# Mutations in a nanobody designed against a DUF1795 protein

The nanobody covered a helix and the neighboring loops and strands of a DUF1795 domain-containing protein from Sphingomonadaceae. This surface combined nonpolar side chains with scattered charges. Nothing was measured in a laboratory: all structures were predicted, and each effect was judged from the modelled interface.

Target sequence: MIHTASGFRFPAQVAGFTRMKERGSDPSGEYVAIGYERQIGQDDQIIVRIAIVHLVDMTAAEHYTIMKSVAMSHFSAVSVLSETRFSIGGQPDIPGYRGVFAGERGDHSWRFSLTTVDFGFWDGRLASAYPAGRAREAESALDGLLSAFRWQRPVTRVE

Starting nanobody: QVQLQESGGGLEQPGGSLRLSCATSGVIKGTNFTGWYRQAPGKQRELVATFIGRYNTEYADFVEGRFTISRDNAKNTVYLQMNGLRPEDTAVYYCHALLRAAGEPRSGTYWGQGTQVTVSS

Numbering runs sequentially along each chain, without an antibody scheme. Each design was compared with its parent, the best design up to that point. Mutations always refer to the nanobody.

## 1. R106K

R106K in CDR3 left the predicted likelihood of binding essentially unchanged. The arginine had only grazed target E62, and the lysine, also positive, found no stable partner. The parent was kept.

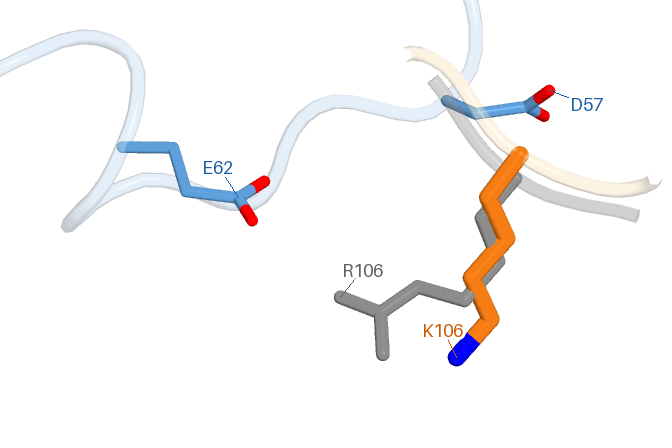
R106K near target D57 and E62, with the old side chain in gray, the new one in orange and target residues in blue. Each close-up shows one of several predicted models, with close polar atoms joined by dashes; some don't hold up in repeat predictions, and the text doesn't count them.

## 2. G30I

With G30I in CDR1, the model judged binding about as likely as before. Isoleucine rested against target V56, which glycine had only brushed. However, nanobody N32 lost its packing with V56 and nanobody Y55 left target P27, possibly cancelling the gain. The mutation was dropped.

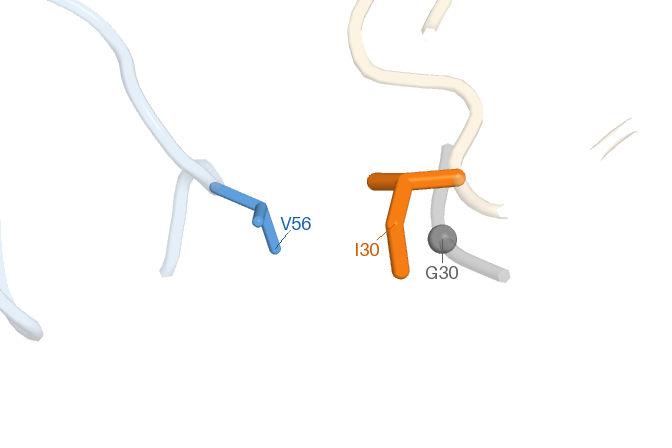
G30I beside target V56.

## 3. F33V/E58N/R106K

F33V/E58N/R106K was far more likely to bind, by the model, and became the parent. In CDR1, the smaller valine kept target M58 and I66 but released L55 and M67. In CDR2, the asparagine gave up glutamate's salt bridge to target R49 and lay against M67 as well as V70. K106 only skimmed target D57.

Nanobody I52 also gained target L55 and I66, while nanobody N32 formed a hydrogen bond to target D57. Removing bulk and charge may have let the nonpolar surfaces fit more closely. Since R106K alone had been neutral, the other mutations were the likelier causes, but their effects were not separated.

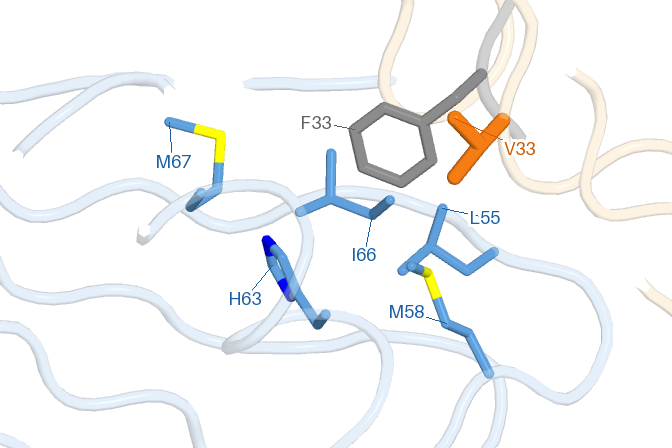
F33V with target L55, M58, H63, I66 and M67.

## 4. T109H

T109H in CDR3 raised the predicted likelihood of binding and was carried forward. Threonine had no lasting target contact, whereas histidine just reached target I66. So light a contact explained little of the gain.

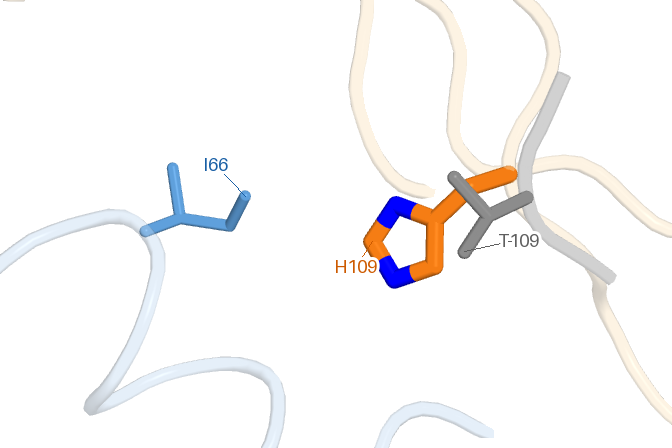
T109H near target I66.

## 5. V33I/Y55H/R100L

V33I/Y55H/R100L made binding much less likely in the model, which could not place the nanobody reliably. In the parent, V33 met target M58 and I66, Y55 in CDR2 covered target D26, S28, E30 and Y31, and R100 in CDR3 formed a salt bridge with target D57. Leucine could not supply that charge, but added bulk at 33 or the smaller ring at 55 could also have been responsible.

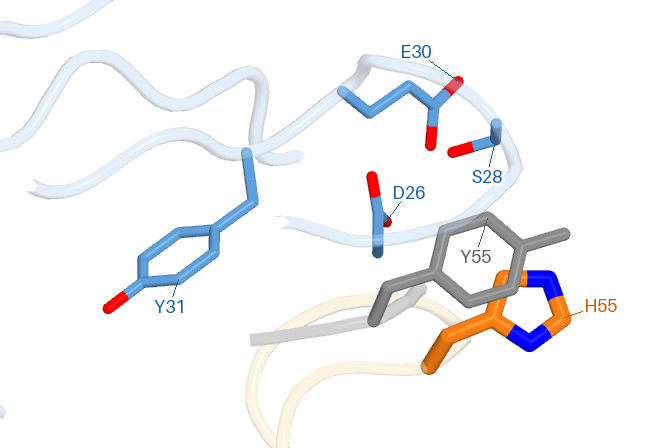
Y55H with target D26, S28, E30 and Y31.

## 6. I52V

The model rated I52V in CDR2 less likely to bind. Isoleucine had spanned target L55, I66 and M67, while valine retained only L55. Nanobody L98 also lost target M58. One carbon fewer apparently left this nonpolar patch underfilled, despite a new hydrogen bond from nanobody N56 to target Y31.

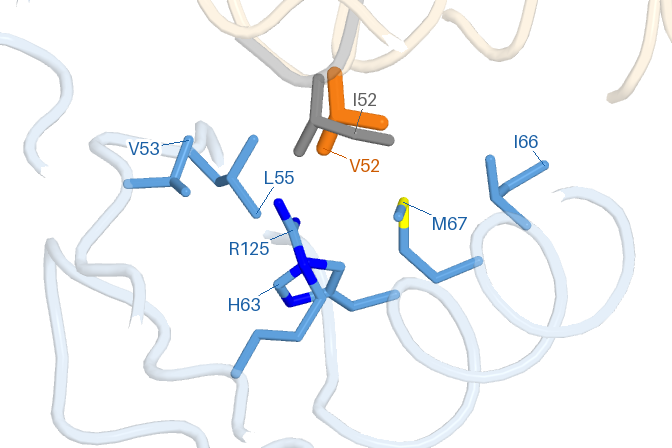
I52V with target V53, L55, H63, I66, M67 and R125.

## 7. N58V

N58V sharply lowered the predicted chance of binding. Valine met the same target residues as asparagine, M67 and V70, and nanobody R54 gained target E30, so the contacts did not explain the decline. The shape or polarity of the amide may have mattered.

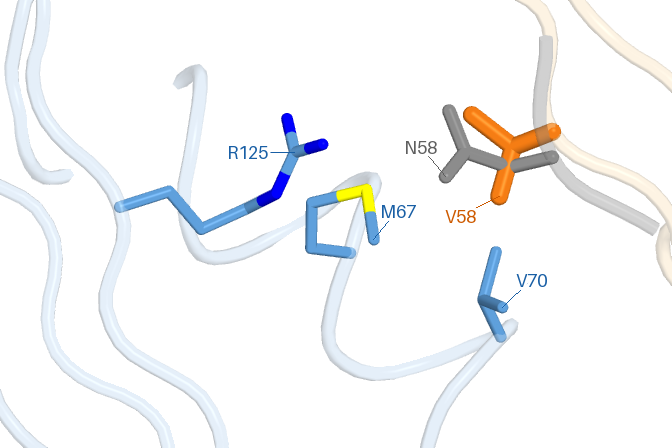
N58V with target M67, V70 and R125.

## 8. G108R

G108R in CDR3 was more likely to bind, according to the model, and became the parent. Neither residue held a persistent target contact, although nanobody R54 now lay against target E30. That contact had also appeared with the unfavorable N58V, making it a weak explanation. An indirect effect on loop shape or overall charge was possible.

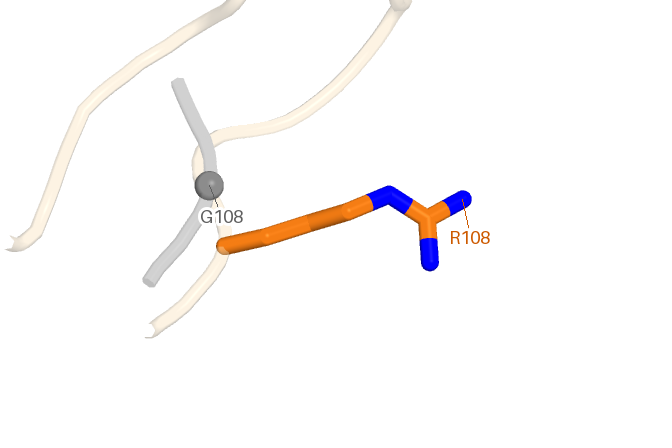
G108R, with no target residue close enough to be drawn.

## 9. Y59W

Predicted binding became less likely with Y59W in CDR2. Tyrosine had lightly touched target V70 and H74, and tryptophan added only a glancing contact with S73. Nanobody R54 lost target E30, and nanobody Y55 traded target Y31 for S28, suggesting that the larger ring shifted the loop.

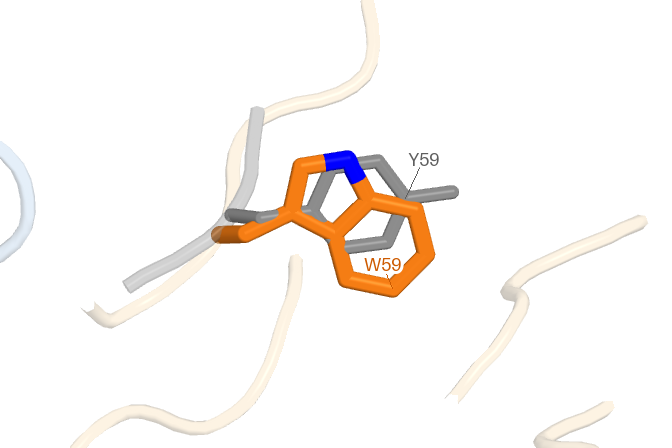
Y59W, with no target residue near enough to show.

## 10. I52K

I52K was far less likely to bind, by the model, and gave no dependable binding orientation. The parent's isoleucine sat among target L55, H63, I66 and M67. Burying a charge in this largely nonpolar site was probably costly.

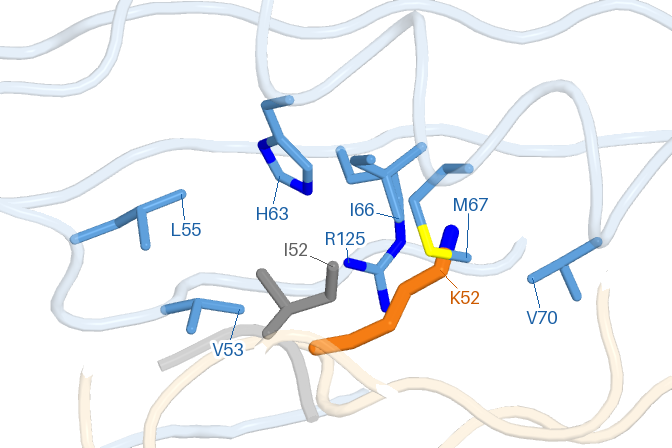
I52K laid onto the parent's pose, with target V53, L55, H63, I66, M67, V70 and R125.

## 11. L98F

For L98F in CDR3, the modelled likelihood of binding fell steeply. Leucine had contacted target M58, E62 and I66. Phenylalanine lost I66, and nanobody I52 lost target H63. The rigid ring seemed to fit against the helix less well than the smaller aliphatic side chain.

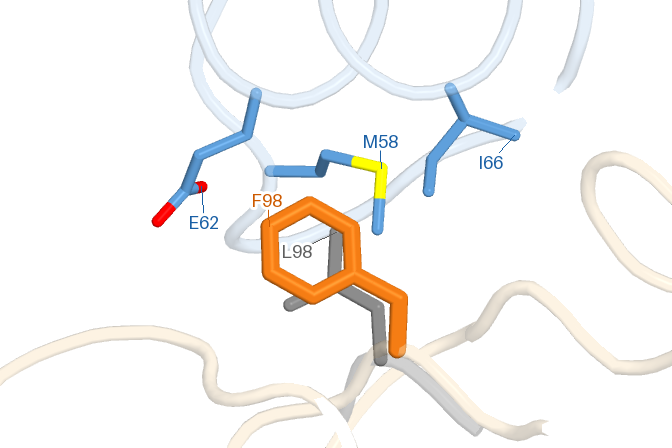
L98F with target M58, E62 and I66.

## 12. T31S/N56V/S107D

The model considered T31S/N56V/S107D much less likely to bind and left its placement uncertain. In the parent, T31 in CDR1 touched target L55 and hydrogen-bonded to the backbone of target V56. N56 in CDR2 lay on target Y31 and V53 and hydrogen-bonded to R125, while S107 in CDR3 bonded to the backbone of target D57. Valine lacked a polar side chain, and the new aspartate risked repulsion from D57, but no mutation was tested alone.

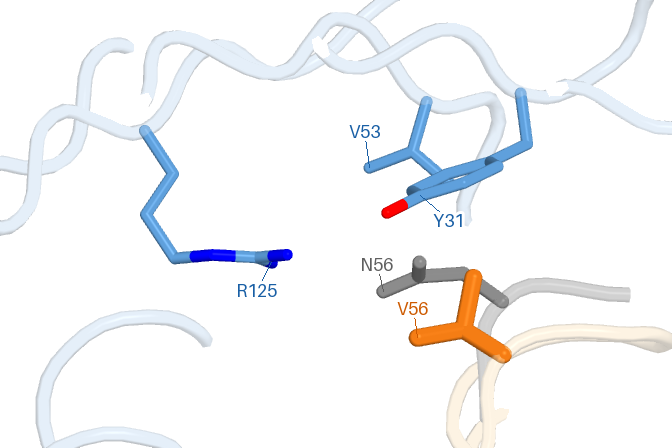
N56V with target Y31, V53 and R125.

## 13. T31I/I52V/N56D

T31I/I52V/N56D greatly reduced the predicted likelihood of binding. Lacking threonine's hydroxyl, I31 lost the hydrogen bond to target V56, along with the contact to L55. V52 kept target L55 and M67 but not H63 or I66. D56 gained a salt bridge to target R125 and a hydrogen bond to Y31, which evidently did not compensate. Only I52V had been tested singly, in an earlier parent, so the loss could not be apportioned.

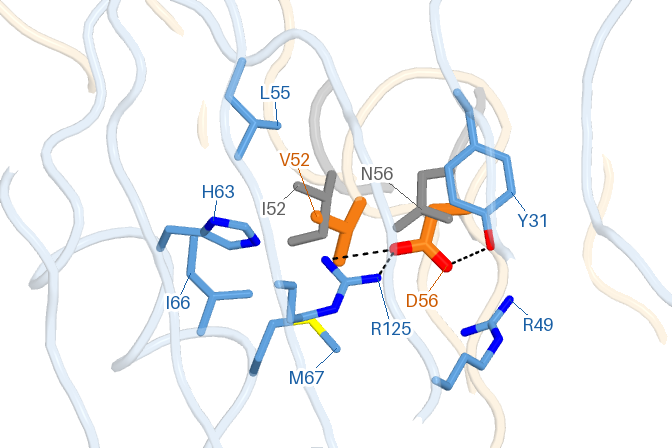
I52V and N56D with target Y31, R49, L55, H63, I66, M67 and R125.

## 14. I52L

By the model, I52L was far less likely to bind. Leucine kept target L55, I66 and M67 but lost H63. Nanobody T31 lost its hydrogen bond to the backbone of target V56, and nanobody Y55 and L98 lost target Y31 and E62, respectively. Because leucine and isoleucine are isomers, the result suggested that branching mattered as well as size.

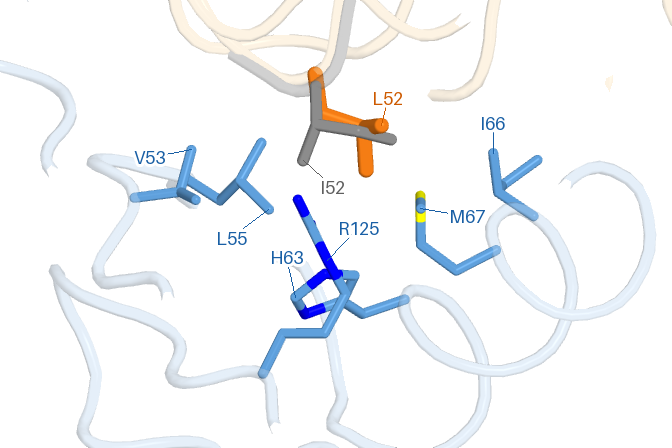
I52L with target V53, L55, H63, I66, M67 and R125.

## 15. N58D

N58D left the nanobody much less likely to bind in the prediction, with no reliable docking position. Aspartate resembles asparagine in shape, so a negative charge beside target M67 and V70 was the probable cause. Together with N58V, this pointed to a preference for a neutral, polar residue.

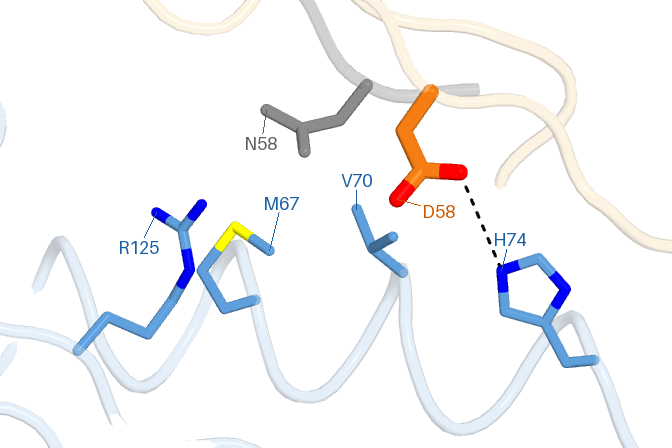
N58D with target M67, V70, H74 and R125.

## 16. I52V/N56D/N58V

The predicted chance of binding dropped markedly with I52V/N56D/N58V, and the model did not settle on a complex. All three CDR2 positions had been in contact, with I52 and N58 sharing target M67 and N56 bonding to target R125. I52V and N58V had each been unfavorable alone, so the effect of N56D remained unknown.

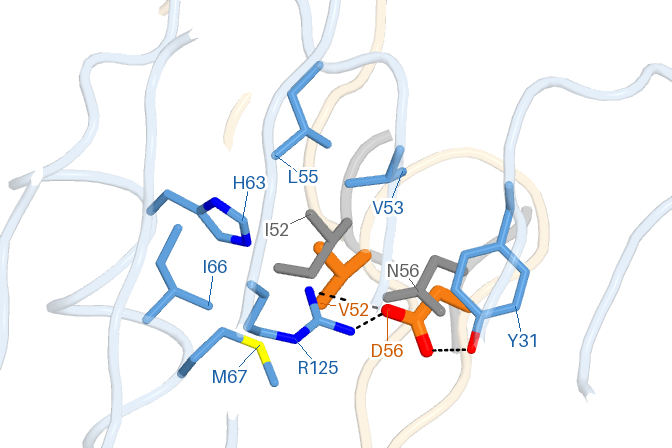
I52V and N56D with target Y31, V53, L55, H63, I66, M67 and R125.

## Final design and target preferences

The best design was design 8, carrying F33V/E58N/R106K/G108R/T109H. It had a confidently predicted interface and was far more likely to bind than the starting nanobody, by the model.

Final sequence: QVQLQESGGGLEQPGGSLRLSCATSGVIKGTNVTGWYRQAPGKQRELVATFIGRYNTNYADFVEGRFTISRDNAKNTVYLQMNGLRPEDTAVYYCHALLRAAGEPKSRHYWGQGTQVTVSS

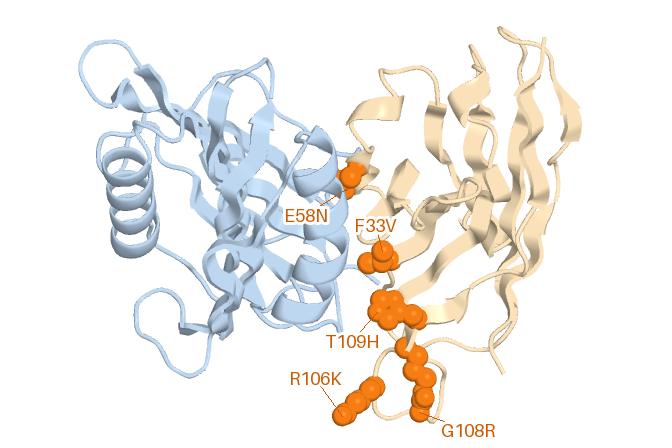
The final complex, with the target in pale blue, the nanobody in pale orange and side chains that differ from the start as orange spheres.

The predictions favored closely fitted aliphatic side chains over target L55, M58, I66 and M67: isoleucine at nanobody position 52, leucine at 98 and, less certainly, valine at 33. Beside target M67 and V70, they favored asparagine at 58. R108 and H109 in the nanobody each helped, despite little direct contact.

Polar contacts surrounded this core in the model. Nanobody T31 and S107 bonded to the backbone of target V56 and D57, respectively. Nanobody R100 paired with target D57, R54 with target E30, and N56 with target R125, while nanobody Y55 covered target D26, E30 and Y31. From the framework, L47 met target S69 and V70, and D61 engaged target S73, H74 and R105. None of these nanobody residues was mutated alone, so their individual importance was not established.

The predictions disfavored a shorter, differently branched or charged residue at nanobody position 52, valine or aspartate at 58, tryptophan at 59 and phenylalanine at 98.